Side-chain requirements for a nanobody against a ribosomal subunit interface protein

A surface rich in lysine and asparagine poses an awkward problem for a binder, because its polar groups are well solvated and burying them carries a cost that new interactions must repay. The site considered here, on the ribosomal subunit interface protein from Flavobacteriales, mixes such residues with nonpolar ones along a helix and the neighbouring strands and loops. All structures and binding outcomes described below are computational estimates, and none has been measured.

The target sequence is: MNYQIQSIHFSLNKKLKFLINKKINKLLSINERINSVSVYMKIEKKSTFNNKLIEIKLNAPNFKFFAKKQANSFEKSVDLVFRALRKQILKIK

The starting nanobody (VHH) sequence is: DVQLVESGGGLVQAGGSLRLSCAASGFRLRHHVLYWGRQAPGKGREWVSGILNVLNLTYYADSVKGRFTISRDNAKNTLYLQMNNLKPEDTALYYCARPGDGDGDRAYWGQGTQVTVSS

Predicted structure:
């Protein structure tokens, strides 16, 4: 299992790290063949609203799952990405 | 069934080292947060060290920072605790645990392995 995480223009706090870890664990429990997780998080400098961006990529044999969302908080953006990825994973049984 | 089995405890002199193992079965260790706790005689349970499986981040109680190292081997489905420079106050029953996730998933603990540090 390969994990990568990057944060741009901010430092990840402990609460957000735990939230990300928990949400990704829920996705991994749906599809046991996922073997790679990439998390990219950024604050967009050109905006003061909805500027908390998160992208998550999950890889499995023969499948890739990807979502990119942004909102006024990283907590909300994580929730949106989680819901999008969960929907993609559930479509492939 | 979910099962956690600790081993590697024993009697050691102060300043010595021990390595604890926690063999997991019934679930894949790579999908869960795991931690070590301990309970000294007549005292409550104390959190010692934990690992975030996805972010691969480790956390330690202040009392053990710099002396203990948590690690895991996902292929062997085993969690480890390397304990160096042991002190008499480290004497306790050490157990590994899989915490619940707050969405109805229950917590699991092993039976523990005894560590006794003599002066």
């Amino acid at each position: 299992m390969n994990y990568q995480i990057q944060s741009i223009h901010f430092s990840l706090n402990k609460k957000l790290k735990f939230l990300i870890n928990k949400k990704i664990n829920k996705l991994l429990s749906i599809n046991e063949r996922i073997n790679s997780v990439s998390v990219y998080m950024k604050i967009e400098k050109k905006s003061t609203f909805n500027n908390k961006l998160i992208e998550i990529k999950l890889n499995a044999p023969n499948f890739k799952f990807f979502a990119k969302k942004q909102a006024n908080s990283f907590e909300k953006s994580v929730d949106l990405v989680f819901r999008a990825l969960r929907k993609q994973i559930l479509k492939i049984k | 069934d979910v099962q956690l089995v600790e081993s590697g405890g024993g009697l050691v002199q102060a300043g010595g080292s021990l390595r604890l193992s926690c063999a997991a079965s019934g679930f894949r260790l790579r999908h869960h947060v795991l931690y070590w706790g301990r309970q000294a005689p007549g005292k409550g349970r104390e959190w010692v060290s934990g690992i975030l499986n996805v972010l691969n981040l480790t956390y330690y109680a202040d009392s053990v920072k710099g002396r203990f190292t948590i690690s895991r081997d996902n292929a062997k489905n085993t969690l480890y605790l390397q304990m160096n420079n042991l002190k008499p106050e480290d004497t306790a029953l050490y157990y590994c645990a899989r915490p619940g996730d707050g969405d109805g998933d229950r917590a699991y603990w092993g039976q523990g392995t005894q560590v006794t540090v003599s002066s």

Residues are numbered sequentially along each chain, not by an antibody convention. Each step modifies the current lead, the best design up to that point, and is judged against it.

The first step introduces L52S in the binder's CDR2, and the variant is predicted to bind the target worse than the starting design. Neither molecule can be placed reliably on the target, so contacts cannot explain the difference. The starting design remains the lead.

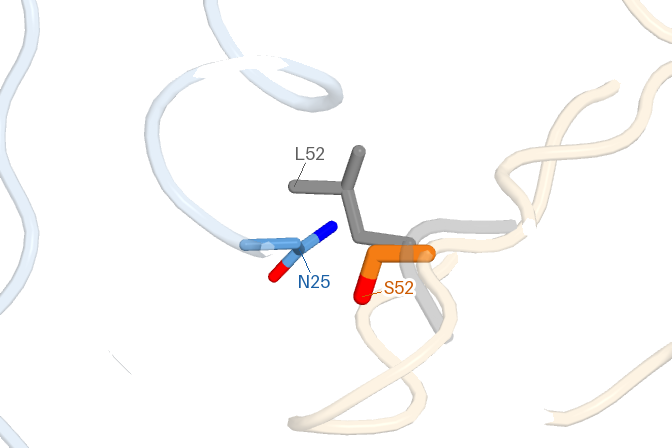
L52S near target Asn25, with the old binder laid onto the new pose; in the close-ups the old side chain is gray, the new one orange and target residues blue. Throughout, dashed lines are the polar contacts of just the one model drawn; the text goes by what most predictions agree on, which may be fewer bonds.

The next step is L55F+L57T, also in CDR2, and its predicted affinity comes out far ahead of the lead's. A well-defined complex now emerges. Binder Phe55 lies against target Ile5, Leu12, Lys17, Ile20 and Asn21, with a backbone hydrogen bond to Asn21, while Thr57 makes no persistent contact. The aromatic ring plausibly anchors the loop in a largely nonpolar patch between strand and helix, although the gain cannot be assigned to either substitution alone. Both are carried forward.

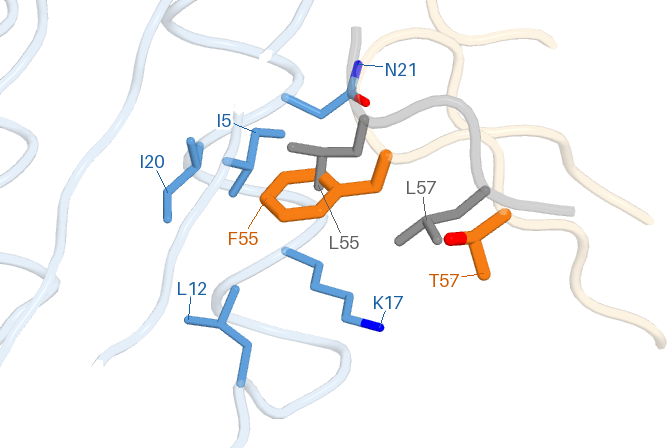
L55F+L57T with target Ile5, Leu12, Lys17, Ile20 and Asn21.

When L52G is assessed, the variant is computed to bind far less strongly than the current lead. In the lead, binder Leu52 rests on Lys17, Phe18 and Asn21 of the target helix; with glycine, no dependable binding mode is found. Glycine removes the nonpolar side chain and loosens the backbone, and either change could undermine the loop's fit.

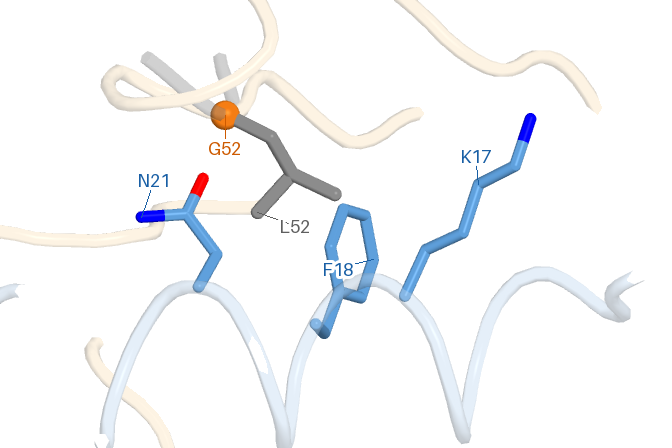
L52G with target Lys17, Phe18 and Asn21.

In the D103E variant, altered in CDR3, predicted recognition of the target is intact. Binder Asp103 forms salt bridges with target Lys26 and Arg86, and also meets Lys26 through packing and a backbone hydrogen bond. The longer glutamate pairs with target Lys23 instead. This basic region seems to favor no particular pairing, and the lead keeps Asp103.

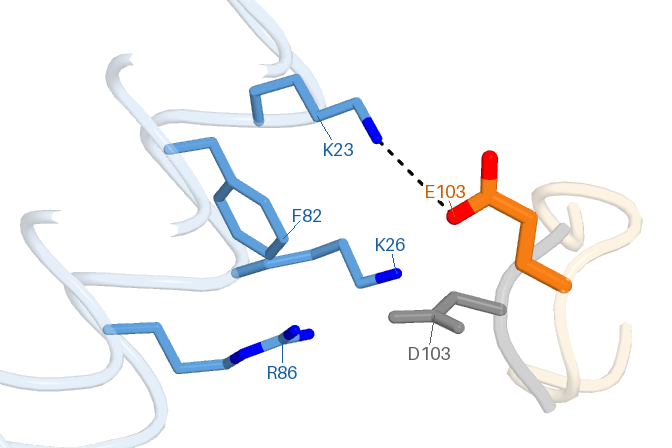
D103E with target Lys23, Lys26, Phe82 and Arg86.

The expected effect of V54Y, in CDR2, is that binding becomes much weaker. Binder Val54 fits among target Tyr3, Asn21 and Ile24 and makes a backbone hydrogen bond to Asn21, whereas the tyrosine variant has no well-defined placement. The space between strand and helix is probably too confined for a phenol ring, and valine stays.

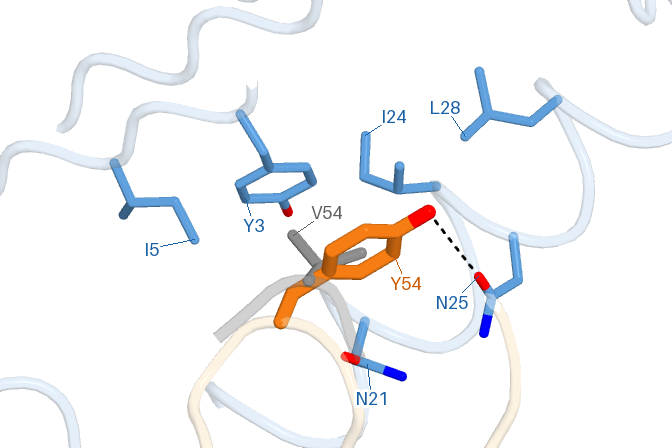
V54Y with target Tyr3, Ile5, Asn21, Ile24, Asn25 and Leu28.

Following D103Q, modelled binding is essentially unaltered. The neutral glutamine gives up the aspartate's salt bridges to target Lys26 and Arg86 and finds no lasting partner. These ion pairs therefore appear to contribute little, perhaps because their attraction scarcely exceeds the cost of desolvating the charges. The lead is unchanged.

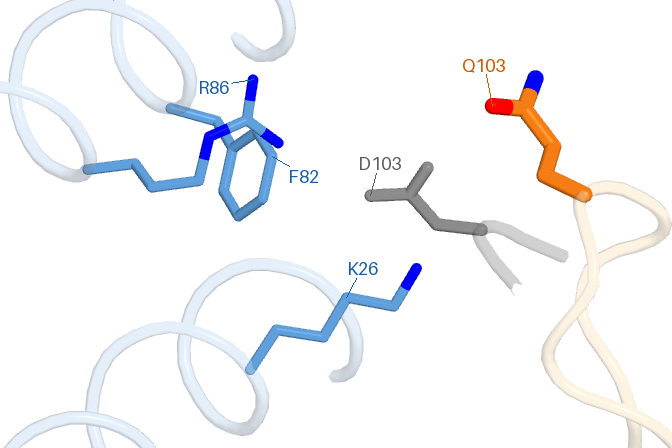
D103Q with target Lys26, Phe82 and Arg86.

The L52I variant is predicted to bind the target worse. Isoleucine meets the same target residues as leucine, Lys17, Phe18 and Asn21. The bridge from binder Asp103 to target Arg86 disappears, but the preceding step suggests that this matters little, so the contacts do not readily explain the loss. Branching at the beta carbon may fit the helix surface less well. Leucine is retained.

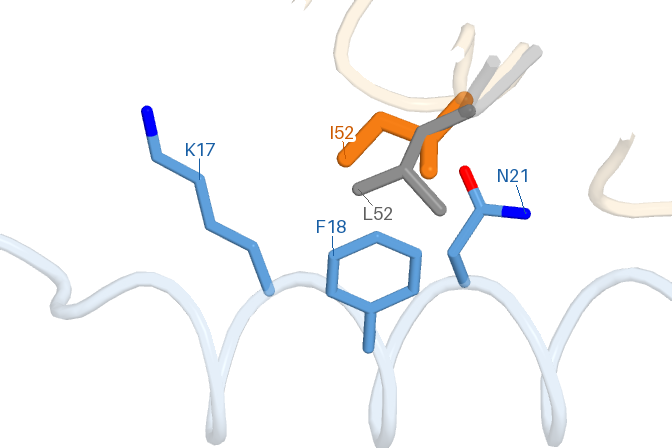
L52I with target Lys17, Phe18 and Asn21.

The computed affinity of V54Q+Y59Q, a double substitution in CDR2, comes out behind that of the current lead. Binder Gln54 lies against target Leu28, away from valine's partners Tyr3, Asn21 and Ile24. Where binder Tyr59 rests on target Lys14, Gln59 only grazes Lys14, Lys17 and Phe18.

The whole binder also shifts. Its His31 and Asn53 lose hydrogen bonds to target Asn25, which instead forms a backbone hydrogen bond with binder Leu52. His31 gains contact with target Ser29, and Phe55 exchanges target Ile5 for Asn2. Replacing two packing side chains with polar amides may let the loop slip out of register, though their separate effects are unknown. Neither is kept.

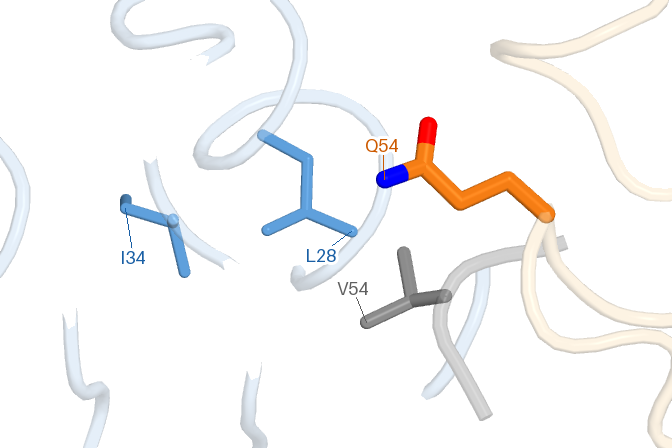
V54Q with target Leu28 and Ile34, the old binder laid onto the new pose.

L52S is next assessed in the presence of Phe55 and Thr57, and the variant is predicted to bind far less strongly than the lead. Leucine's contacts with target Lys17, Phe18 and Asn21 give way to an uncertain binding mode. Serine is less flexible than glycine yet fares similarly, which suggests that the missing nonpolar bulk is the main problem.

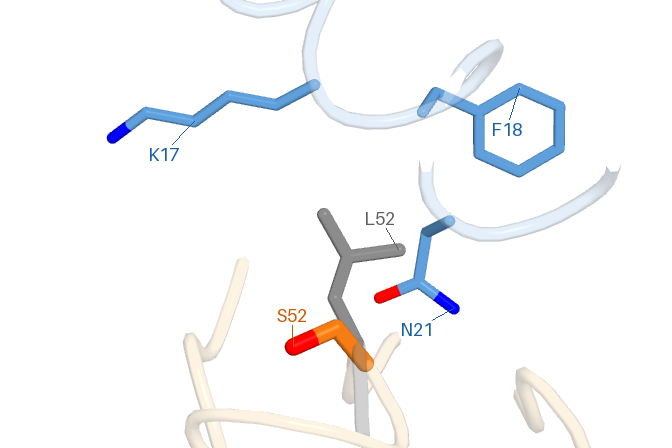
L52S with target Lys17, Phe18 and Asn21, the variant laid onto the earlier design's pose.

In the L52D variant, modelled recognition is much poorer, and the binder again cannot be positioned with confidence. Aspartate branches at the same carbon as leucine and could in principle pair with target Lys17. It would also bring a strongly hydrated carboxylate beside Phe18, however, and this patch apparently favors hydrocarbon over a complementary charge. The lead keeps Leu52.

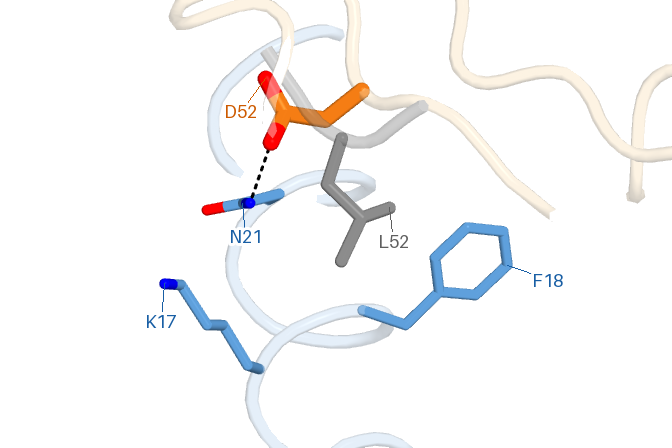
L52D with target Lys17, Phe18 and Asn21.

The predicted effect of F55P is much weaker binding. No reliable complex remains once the ring that contacts target Ile5, Leu12, Lys17, Ile20 and Asn21 is removed. Proline also restricts the backbone and lacks an amide hydrogen, so it may disturb the hydrogen bond to Asn21 as well as the packing. This step cannot separate those explanations, and Phe55 stays.

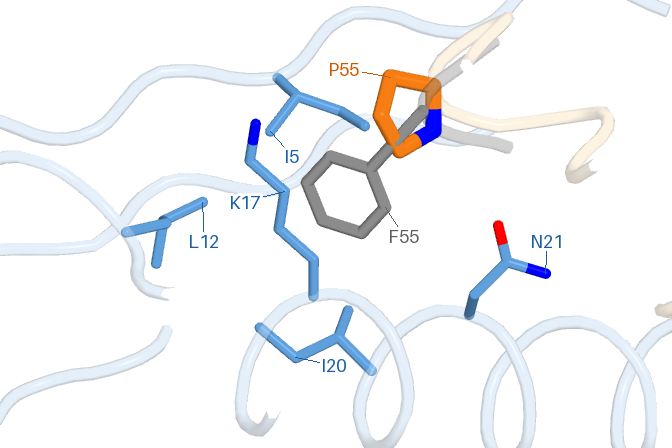
F55P with target Ile5, Leu12, Lys17, Ile20 and Asn21, the variant laid onto the earlier design's pose.

Following R30K, in CDR1, computed binding is about the same. Arginine and lysine are both long and cationic, and each only brushes target Tyr3. The bridge between binder Asp103 and target Arg86 is lost without evident cost. The substitution is not adopted.

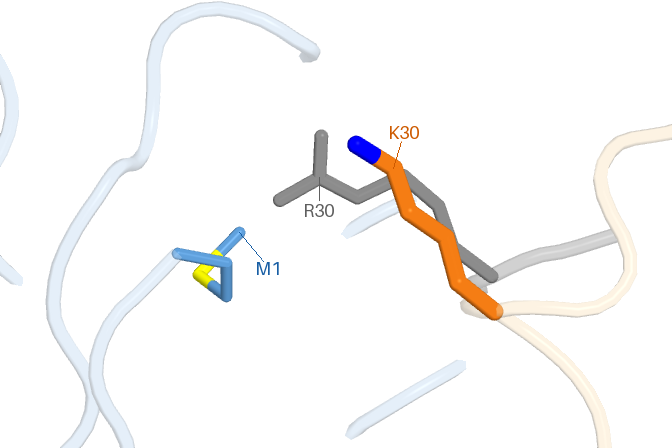
R30K with target Met1.

The V33I variant, also altered in CDR1, is predicted to bind the target better. Binder Val33 sits against target Phe18 and Asn21, and isoleucine keeps both contacts while extending to Lys22. Its extra carbon probably covers the helix face more completely. The gain comes despite the loss of salt bridges from binder Asp101 to target Lys26 and from Asp103 to target Arg86, and this variant becomes the current lead.

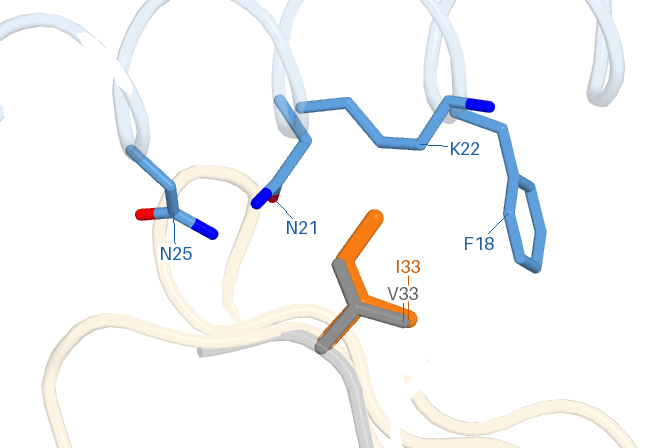
V33I with target Phe18, Asn21, Lys22 and Asn25.

Set against this new lead, the predicted affinity of the R30S variant comes out far ahead. Binder Arg30 makes only glancing contact with target Met1 and Tyr3, whereas Ser30 forms a backbone hydrogen bond with Tyr3. Elsewhere, binder Arg28 gains a hydrogen bond to the backbone of target Glu32, and Val54 reaches target Ile5. Since lysine behaves like arginine here, shedding length, positive charge or both may let CDR1 settle closer to the target. Ser30 is carried forward.

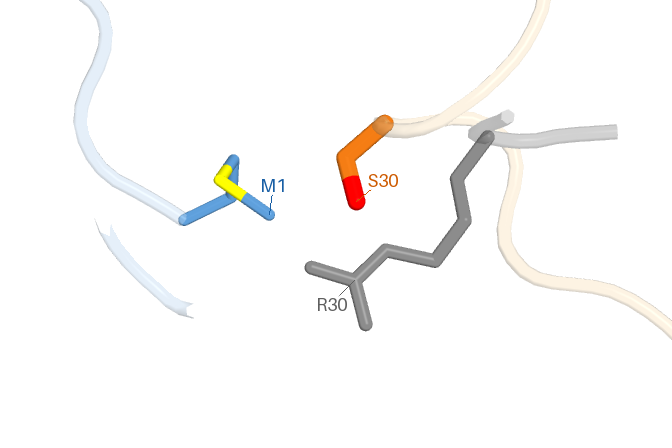
R30S with target Met1.

When L52G is reassessed with Ile33 and Ser30 in place, the variant is computed to bind far less strongly than the current lead. This time a complex is still defined. Gly52 merely skims target Asn21 and loses leucine's contacts with Lys17 and Phe18. Binder Thr57 comes to rest on target Lys14 and Lys17, and Asn53 gains a backbone hydrogen bond to Asn21. Meanwhile, binder Phe55 loses its backbone bond to Asn21, Val54 its contact with target Ile5, and Arg28 its bond to target Glu32. Leucine thus appears to support the wider interface as well as its own patch, and it is retained.

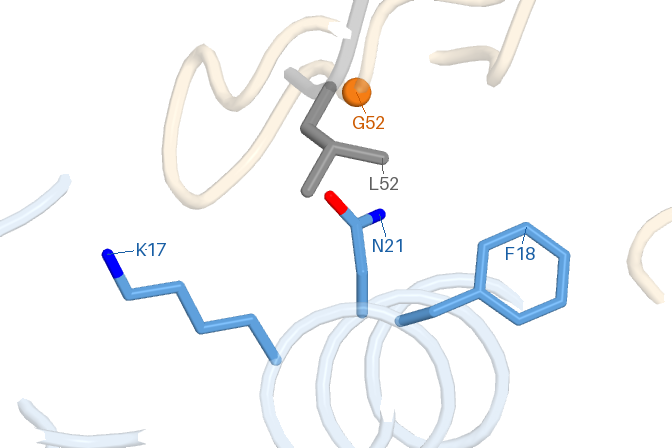
L52G with target Lys17, Phe18 and Asn21.

In the D103K variant, predicted recognition is intact. The salt bridge from binder Asp103 to target Lys26 is replaced by marginal contact, and binder Asp101 no longer lies against Lys26. Tolerance even of charge reversal supports the inference that this part of CDR3 adds little. The lead is unchanged.

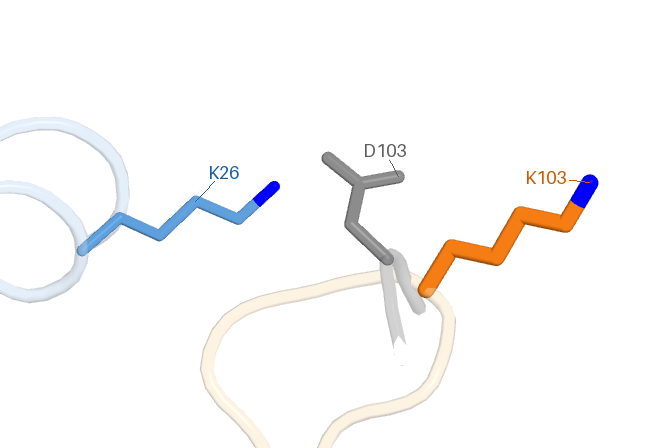
D103K with target Lys26.

The best design overall carries R30S+V33I+L55F+L57T. It has a confidently modelled interface and is predicted to bind far better than the starting nanobody.

Its sequence is: DVQLVESGGGLVQAGGSLRLSCAASGFRLSHHILYWGRQAPGKGREWVSGILNVFNTTYYADSVKGRFTISRDNAKNTLYLQMNNLKPEDTALYYCARPGDGDGDRAYWGQGTQVTVSS

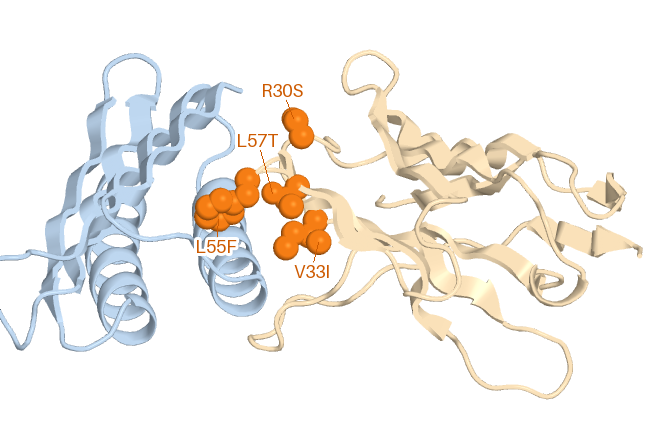
The whole final complex, with the target pale blue, the binder pale orange and the side chains that differ from the start as orange spheres.

Taken together, the predictions favor a binder whose CDR2 presents closely fitting nonpolar side chains to the target helix and adjacent strand. Binder position 52 prefers leucine over target Lys17 and Phe18, and position 54 a compact valine among target Tyr3, Ile5 and Ile24. Position 55 suits phenylalanine, introduced together with Thr57, against target Ile5, Leu12 and Ile20. Target Asn21 is the polar centre, making backbone hydrogen bonds with binder Val54 and Phe55. Binder Asn53 also bonds to it and to target Tyr3 and Asn25, while Tyr59 covers target Lys14 and Phe18, though neither binder residue is varied alone.

In CDR1, the predictions favor isoleucine at position 33, reaching target Lys22, and a small, neutral serine at position 30. They disfavor small, polar or beta-branched replacements at 52, a bulky ring at 54, paired glutamines at 54 and 59, proline at 55 and long cationic residues at 30. Charge at position 103 makes little modelled difference. For all its lysines, this target appears to reward nonpolar fit and backbone hydrogen bonding more than peripheral salt bridges.